# Refining an antibody Fv against a YcfA family protein

The target is a YcfA family protein: MPKLPAIEGDEFVKFLQKIGFEIIRTKGSHVRLKSKDGKYTTVPVHKNKILPKGLLRKIIREDLQIELNEFLRLYSDFKKGKK

The starting Fv, numbered sequentially along each chain: VH: QVQLVQSGAEVKKPGSSVKVSCKASGGSIGKSPVSWVRQAPGQGLEWMGWIDLLRGKINYAQKFQGRVIITADESSNTAYMELNSLKSEDTAVYYCAKSYNSIYKFGGGLFNYYIGIWGQGTMVTVSS VL: DIVLTQTPLSLPVSLGDQASISCRSSQSLLLSDGDNSLHWYLQKPGQSPKLLIYKGSYRASGVPDRFSGSGSGTDFTLKISRVEAEDLGVYFCSQVSSSGLITFGAGTKLELK

Co-folded model of the target and the binder:
Amino acid sequence: MPKLPAIEGDEFVKFLQKIGFEIIRTKGSHVRLKSKDGKYTTVPVHKNKILPKGLLRKIIREDLQIELNEFLRLYSDFKKGKK
Amino acid sequence: QVQLVQSGAEVKKPGSSVKVSCKASGGSIGKSPVSWVRQAPGQGLEWMGWIDLLRGKINYAQKFQGRVIITADESSNTAYMELNSLKSEDTAVYYCAKSYNSIYKFGGGLFNYYIGIWGQGTMVTVSS
Amino acid sequence: DIVLTQTPLSLPVSLGDQASISCRSSQSLLLSDGDNSLHWYLQKPGQSPKLLIYKGSYRASGVPDRFSGSGSGTDFTLKISRVEAEDLGVYFCSQVSSSGLITFGAGTKLELK
């Protein structure tokens, strides 16, 4: 099983925006995003807090619905500053 | 992990219909397209169509247009495929399959889907 | 409609051999991001197909690194560096068109000599 990186909520929101999500709503600490093809996800953003790994896995599997290695590859590219 | 569990094998007479169910666990049936693919004994894979509840779209392969009805029910987390006017040539294993998104590299944002997870298959035998 | 032509249809091997399977598309499968809308599946005897390679060259989670996919546009190759008994079965290439239509190649049966 590939291991997920530790990701803060605000960084994950930036990643989602880079792959085509737009912020449509912020309610309290929760940021709701929508992709152009109509997928939704909600990310809790708390200063200096890492997303729980279980939540991150659930977002990848259920909201993004991408192959796990694809997520790891895209996120790695995002961390490198996106060539 | 998402799993797809299909209804049991069926024996049908020509001219009748069959409806196969496909229940998802570990994920939602409605958040990516669900395809139906069949395989006649000793033959290759033949895509029948898919339903994309998220976008409200259904696509059928031309060969099955007018005979196949693909539906899904989010409340029961189940997809269905109904094939009408059965013939002996419709004897096959019928698979449901759930797609993964194909995310374009940064700057694209367009999602194309590809089949990721397959059900166990349902044998449908059509005999006179 | 996009046609996928697989060669060979039958590939007899000995365990430990390298195997190479071709898939040729009637239309380019190249996407705007440089990846291809071409995927490979393995169906082991008595089992459902399983995803092996996606987008031309990426291994699905849990797929051993002896499997590799290459090619772009219209010509694609799946290679197995050292065939093991668990690799026997039928390999299918698949494409997804821009309109979401899916087709499969006819399959390549990898079998012992």
């Amino acid at each position: 099983m590939p291991k997920l990186p530790a990701i803060e909520g605000d960084e994950f929101v930036k990643f989602l925006q880079k792959i085509g999500f737009e912020i449509i709503r912020t309610k309290g600490s929760h940021v709701r995003l929508k992709s152009k093809d109509g997928k939704y996800t909600t990310v809790p953003v708390h200063k200096n807090k890492i997303l729980p790994k279980g939540l991150l896995r659930k977002i990848i599997r259920e909201d993004l619905q991408i192959e796990l290695n694809e997520f790891l590859r895209l996120y790695s590219d995002f961390k490198k500053g996106k060539k | 992990q998402v799993q797809l569990v299909q209804s049991g094998a069926e024996v049908k007479k020509p001219g009748s219909s069959v409806k196969v169910s496909c229940k998802a666990s570990g994920g939602s049936i409605g958040k990516s397209p669900v395809s139906w693919v069949r395989q006649a004994p000793g033959q290759g894979l033949e895509w029948m169509g898919w339903i994309d509840l998220l976008r409200g779209k259904i696509n059928y392969a031309q060969k099955f247009q007018g005979r196949v009805i693909i539906t899904a029910d989010e409340s029961s987390n189940t997809a269905y495929m109904e094939l009408n006017s059965l013939k002996s040539e419709d004897t096959a294993v019928y698979y449901c399959a759930k797609s993964y998104n194909s995310i374009y590299k940064f700057g694209g944002g367009l999602f194309n889907y590809y089949i990721g997870i397959w059900g166990q298959g349902t044998m449908v035998t059509v005999s006179s | 409609d996009i046609v996928l032509t697989q060669t060979p249809l039958s590939l007899p091997v000995s365990l430990g051999d390298q195997a190479s399977i071709s898939c040729r598309s009637s239309q380019s499968l190249l996407l705007s991001d440089g990846d291809n809308s071409l995927h490979w599946y393995l169906q082991k005897p008595g089992q459902s197909p399983k995803l092996l390679i996606y987008k031309g060259s990426y291994r699905a989670s849990g797929v051993p690194d002896r499997f590799s996919g290459s090619g772009s546009g219209t010509d694609f190759t799946l290679k197995i560096s050292r065939v093991e008994a668990e690799d026997l079965g039928v390999y299918f290439c698949s494409q997804v068109s821009s309109s979401g239509l899916i087709t499969f190649g006819a399959g390549t049966k990898l079998e012992l000599k």

All structures and outcomes here are computed predictions, not laboratory measurements.

## Round 1

With tyrosine in place of heavy-chain Leu54 and phenylalanine in place of heavy-chain Lys98, binding is predicted to stay about the same. Leu54 rests against target Gly38, whereas the tyrosine also hydrogen-bonds to the target backbone at Gly38, Lys39 and Tyr40. The phenylalanine gives up lysine's hydrogen bond to target Gln65. Gain and loss may cancel, and the starting Fv remains the working design.

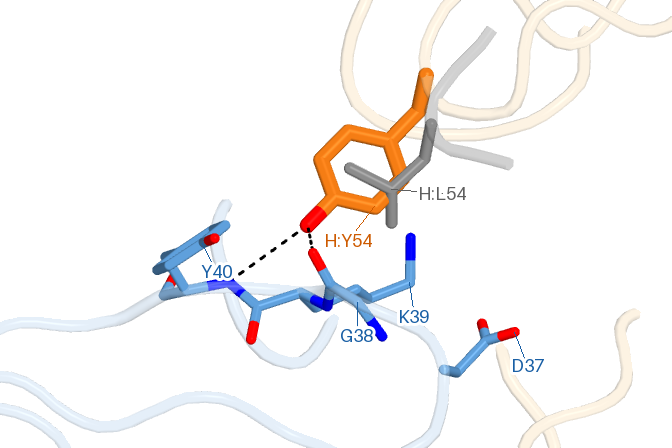
Tyrosine (orange) in place of heavy-chain Leu54 (gray), with target Asp37, Gly38, Lys39 and Tyr40 (blue). The close-ups each come from a single predicted structure, whose polar contacts are dashed; the text counts only contacts that most of the models share.

## Round 2

According to the prediction, the variant with asparagine in place of heavy-chain Tyr100 and arginine in place of heavy-chain Phe111 binds far worse than the working design. Tyr100 lies against target Ile66 and Glu67, and Phe111 against target Asp37. Losing these broad aromatic surfaces may be the cost, but the variant cannot be placed reliably, so its contacts are unknown.

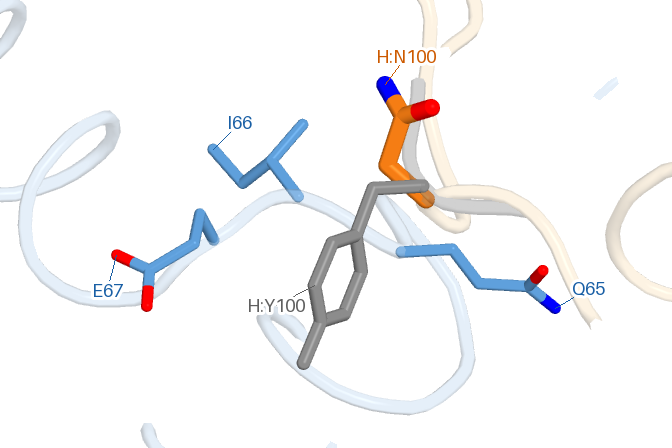
Asparagine in place of heavy-chain Tyr100, overlaid on the earlier pose beside target Ile66 and Glu67.

## Round 3

For lysine in place of both heavy-chain Tyr100 and light-chain Tyr54, the computed call is far worse binding. Light-chain Tyr54, a framework residue, touches target Glu67 and Glu70 and hydrogen-bonds to the latter's side chain and backbone. Lysines look like natural partners for glutamates, yet no dependable pose emerges. Opposite charge apparently cannot substitute for the fit of the rings.

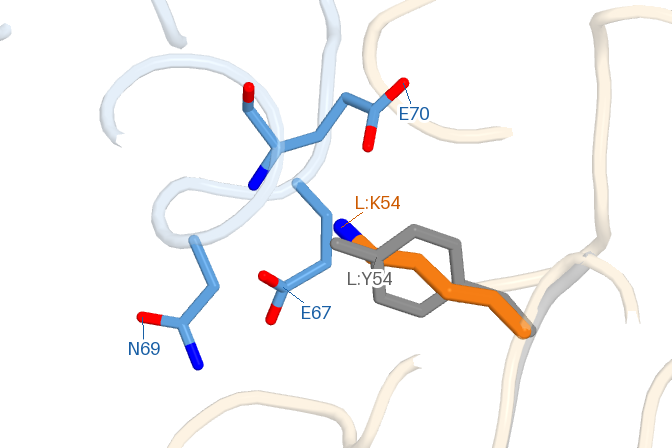
Lysine in place of light-chain Tyr54, overlaid on the earlier pose beside target Glu67 and Glu70.

## Round 4

Scoring isoleucine in place of heavy-chain Tyr100 with arginine in place of light-chain Ser61 suggests much poorer predicted binding. Ser61 hydrogen-bonds to target Glu67 through both backbone and hydroxyl, a close arrangement that a long arginine may not reproduce. Isoleucine, though hydrophobic, lacks tyrosine's flat face. The new geometry is uncertain, and either replacement could be responsible.

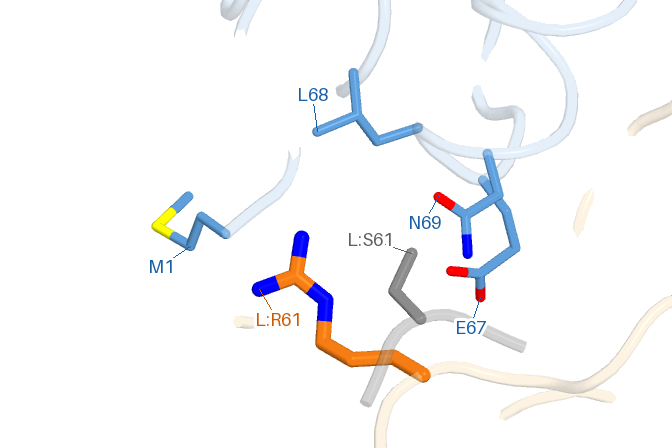
Arginine in place of light-chain Ser61, with target Glu67, Leu68 and Asn69.

## Round 5

In silico, leucine in place of heavy-chain Lys31 and alanine in place of heavy-chain Phe111 should lower affinity. Lys31 forms a salt bridge with target Asp63 and leans on target Gln65. Leucine cannot pair with a charge, and alanine offers target Asp37 little surface. Both losses are plausible causes, though the model gives no firm pose to check.

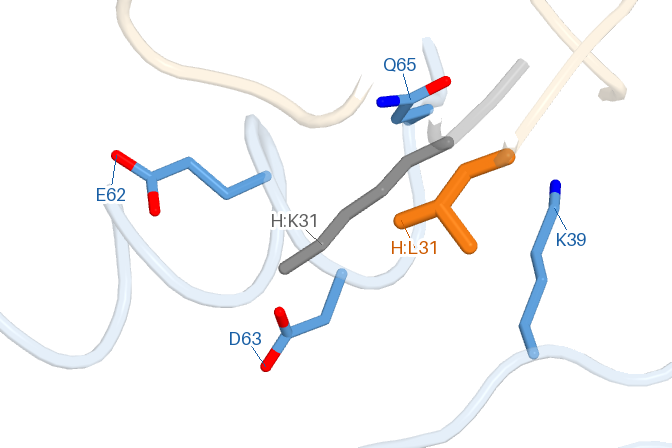
Leucine in place of heavy-chain Lys31, with target Lys39, Asp63 and Gln65.

## Round 6

If the heavy chain takes serine in place of Lys98 and tryptophan in place of Tyr114, binding is expected to weaken. Serine is probably too short to reach target Gln65, while Tyr114 only grazes target Glu67. Round 1 gives up the Lys98 bond at no net cost, so that loss may not be the whole explanation. The new contacts are unresolved.

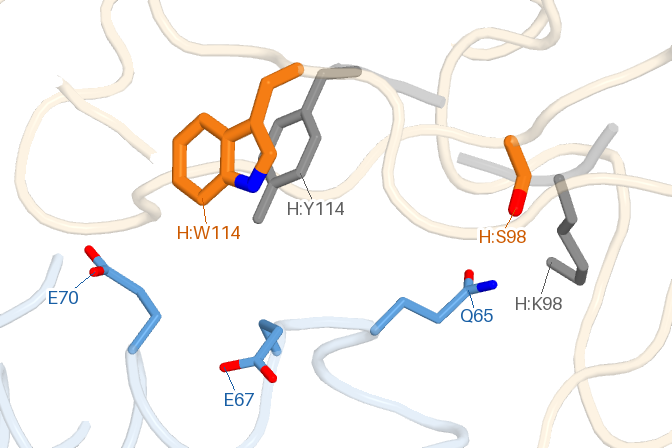
Serine and tryptophan in place of heavy-chain Lys98 and Tyr114, with target Gln65, Glu67 and Glu70.

## Round 7

The prediction puts the variant with isoleucine in place of heavy-chain Lys31 and threonine in place of heavy-chain Lys98 far below the working design. Both lysines meet target Gln65, and Lys31 also pairs with target Asp63. Short, branched side chains presumably lack the reach and charge to do the same, although their placement is unreliable.

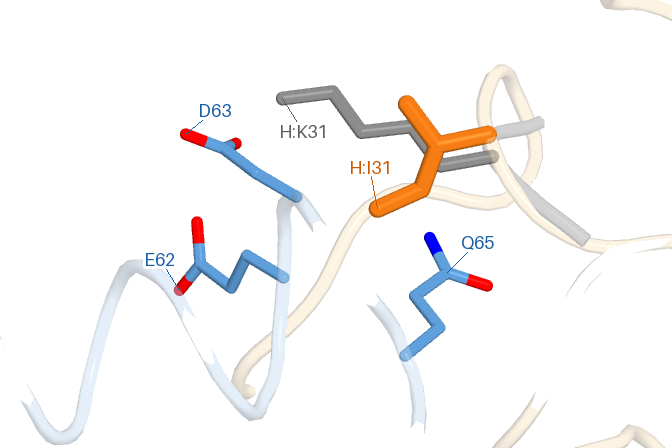
Isoleucine in place of heavy-chain Lys31, overlaid on the earlier pose beside target Asp63 and Gln65.

## Round 8

Methionine in place of heavy-chain Arg55, with valine in place of heavy-chain Phe111, draws a call of weaker predicted binding. Both original residues touch target Asp37. The variant has no settled pose, but it removes a positive charge and an aromatic ring beside that aspartate, which may explain the decline.

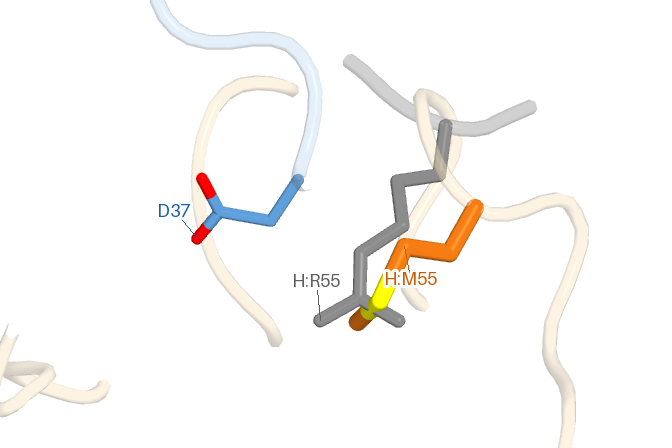
Methionine in place of heavy-chain Arg55, with target Asp37.

## Round 9

Modelling arginine in place of heavy-chain Ser32 and aspartate in place of light-chain Tyr54 suggests far poorer binding. Ser32 hydrogen-bonds to target Gln65, and Tyr54 sits against target Glu67 and Glu70. An aspartate there removes the ring and could repel both glutamates. Without a trustworthy pose or a separate test, the arginine's share is unknown.

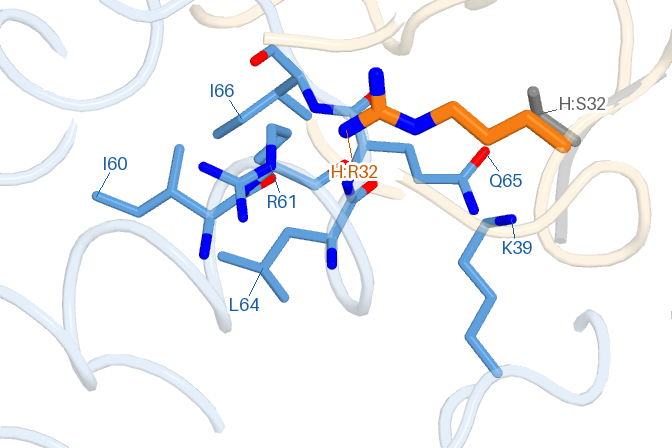
Arginine in place of heavy-chain Ser32, overlaid on the earlier pose beside target Leu64, Gln65 and Ile66.

## Round 10

By computation, phenylalanine in place of heavy-chain Tyr100 and arginine in place of light-chain Tyr58 should lower affinity sharply. Tyr58 lies along target Arg73 and hydrogen-bonds to it, so an arginine would face a like charge. Phenylalanine removes only a hydroxyl, which makes repulsion a tempting explanation. However, the pose is uncertain, and that hydroxyl may matter too.

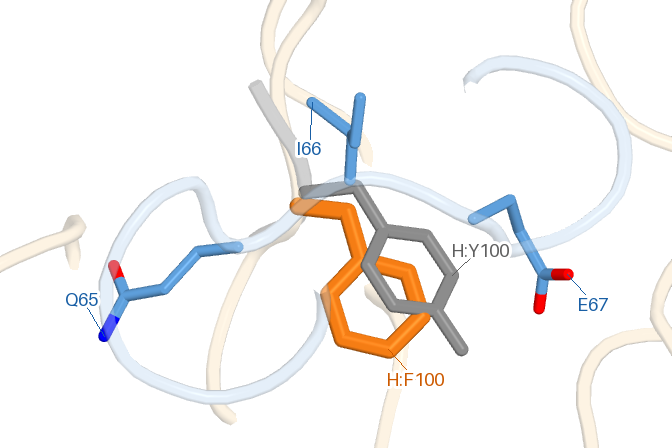
Phenylalanine in place of heavy-chain Tyr100, with target Gln65, Ile66 and Glu67.

## Round 11

If the heavy chain receives tyrosine in place of Ser32 and histidine in place of Asn101, predicted binding stays about level. Tyr32 trades hydrogen bonds to target Gln65 for packing. His101 keeps asparagine's bonds to target Lys39 and the Gln65 backbone, but not to the Leu64 backbone. At target Asp37, heavy-chain Leu110 gains contact while heavy-chain Tyr113 loses its hydrogen bond. The exchanges seem to balance, and neither replacement is kept.

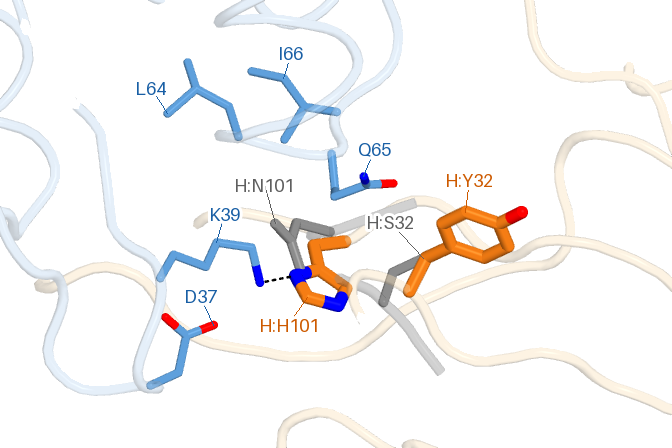
Tyrosine and histidine in place of heavy-chain Ser32 and Asn101, with target Lys39, Leu64 and Gln65.

## Round 12

According to the model, the variant with leucine in place of heavy-chain Phe106 and arginine in place of heavy-chain Gly107 binds far better than the working design. Phe106 touches target Lys18, Ile19, Asp77 and Phe78, yet neither new residue holds a lasting contact with the target. The contacts therefore do not explain the gain, though a change in the shape or charge of this loop, CDR-H3, might. Both replacements enter the working design.

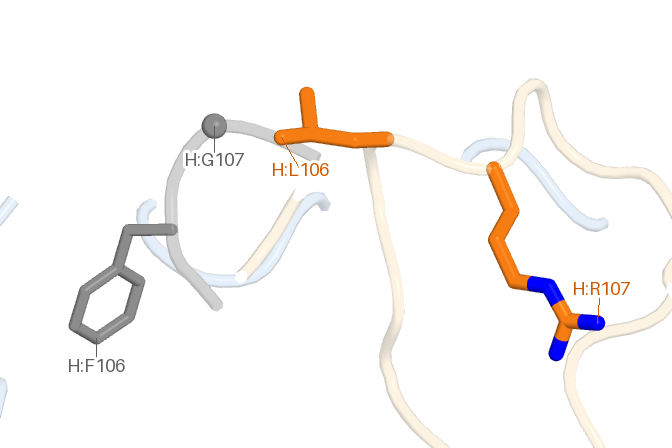
Leucine and arginine in place of heavy-chain Phe106 and Gly107, with the old binder overlaid on the new pose and no target residue near enough to draw.

## Round 13

For serine in place of heavy-chain Gly26 and asparagine in place of heavy-chain Tyr113, the computed call is worse binding than the updated working design. The Gly26 backbone hydrogen-bonds to target Arg61, whereas serine merely brushes Arg61 and Glu62. Tyr113 now bonds to both target Asp37 and Lys39, and the shorter asparagine holds neither. These losses probably outweigh the contacts gained elsewhere.

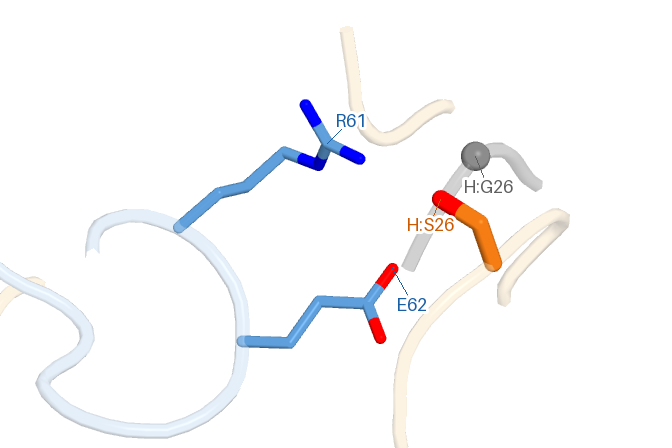
Serine in place of heavy-chain Gly26, with target Arg61 and Glu62.

## Round 14

Scoring proline in place of heavy-chain Asn101 with phenylalanine in place of heavy-chain Tyr113 points to much poorer predicted binding. Asn101 pairs backbone to backbone with target Gln65, which proline, rigid and lacking an amide hydrogen, could disrupt. Phenylalanine lacks the hydroxyl that bonds to target Asp37 and Lys39. Either could matter, but the variant's position remains undetermined.

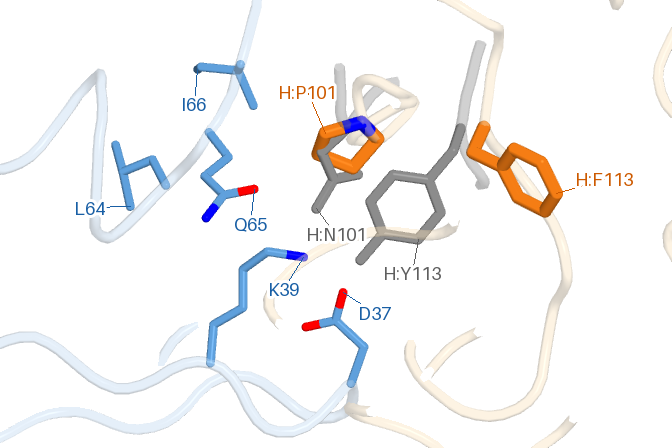
Proline and phenylalanine in place of heavy-chain Asn101 and Tyr113, with target Asp37, Lys39 and Gln65.

## Round 15

In silico, leucine in place of both heavy-chain Ser32 and light-chain Ser61 should greatly reduce affinity. In the working design, Ser32 hydrogen-bonds to target Gln65, and Ser61 to target Glu67 and Asn69. Leucine side chains cannot make such bonds, and no convincing pose appears. Since position 32 accepts tyrosine in round 11, Ser61 may be the more sensitive site.

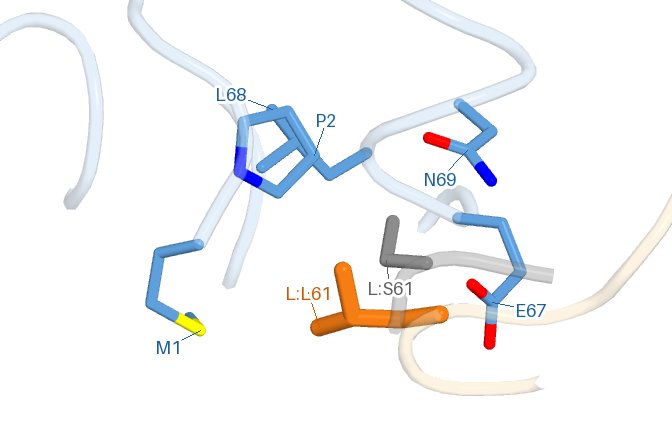
Leucine in place of light-chain Ser61, with target Pro2, Glu67 and Asn69.

## Round 16

With threonine in place of heavy-chain Asn101 and phenylalanine in place of heavy-chain Tyr104, binding is predicted to improve. Thr101 keeps the backbone pairing with target Gln65, adds hydrogen bonds to the target backbone at Leu64 and Gln65, and touches target Lys39.

Tyr104 has no stable contact, but Phe104 nestles among target Ile19, Phe21, Ser35, Lys39, Leu64 and Ile66, while its backbone bonds to that of target Lys36 and Asp37. Shedding the hydroxyl plausibly lets the ring enter this largely hydrophobic patch. Heavy-chain Leu106 and Asn112 gain bonds to target Asp37, and heavy-chain Ile103 leaves target Ile66 and Leu74, suggesting that the loop shifts. Both replacements are kept, and neither can be credited alone.

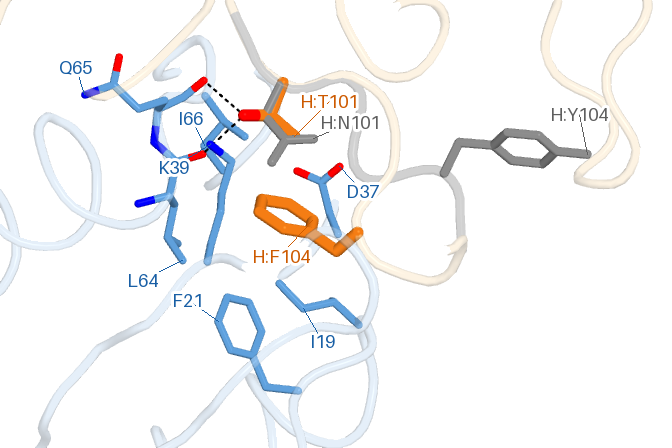
Threonine and phenylalanine in place of heavy-chain Asn101 and Tyr104, with the old binder overlaid on the new pose beside target Ile19, Phe21, Lys39 and Gln65.

## What the predictions favor

The best design overall carries heavy-chain Thr101, Phe104, Leu106 and Arg107. It is predicted to bind far better than the start, with moderate confidence in its modelled interface.

Its sequence: VH: QVQLVQSGAEVKKPGSSVKVSCKASGGSIGKSPVSWVRQAPGQGLEWMGWIDLLRGKINYAQKFQGRVIITADESSNTAYMELNSLKSEDTAVYYCAKSYTSIFKLRGGLFNYYIGIWGQGTMVTVSS VL: DIVLTQTPLSLPVSLGDQASISCRSSQSLLLSDGDNSLHWYLQKPGQSPKLLIYKGSYRASGVPDRFSGSGSGTDFTLKISRVEAEDLGVYFCSQVSSSGLITFGAGTKLELK

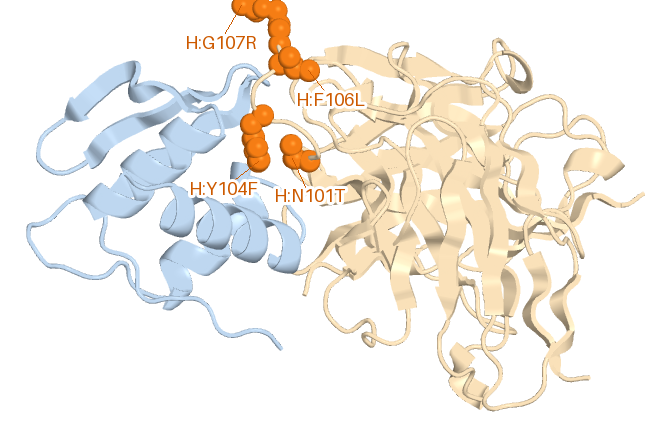
The final complex, with the target pale blue, the binder pale orange and side chains that differ from the start as orange spheres.

Because the replacements come in pairs, preferences at single positions are inferences. In the heavy chain, the predictions favor a nonpolar ring at 104 for the patch around target Ile19, Phe21, Leu64 and Ile66, and a polar residue at 101 that preserves backbone pairing with target Gln65. They also favor Tyr100 against target Ile66 and Glu67, Arg55 and Tyr113 at target Asp37, and Lys31 near target Gln65. The heavy-chain pair Leu106 and Arg107 is strongly preferred, for reasons the contacts leave open.

In the light chain, they favor hydroxyl-bearing side chains: Tyr54 at target Glu70, Tyr58 at target Arg73, and the small Ser61 at target Glu67 and Asn69. They argue against swapping these for charged or aliphatic residues, stripping the rings from heavy-chain Tyr100, Phe111 or Tyr113, or putting proline at heavy-chain position 101.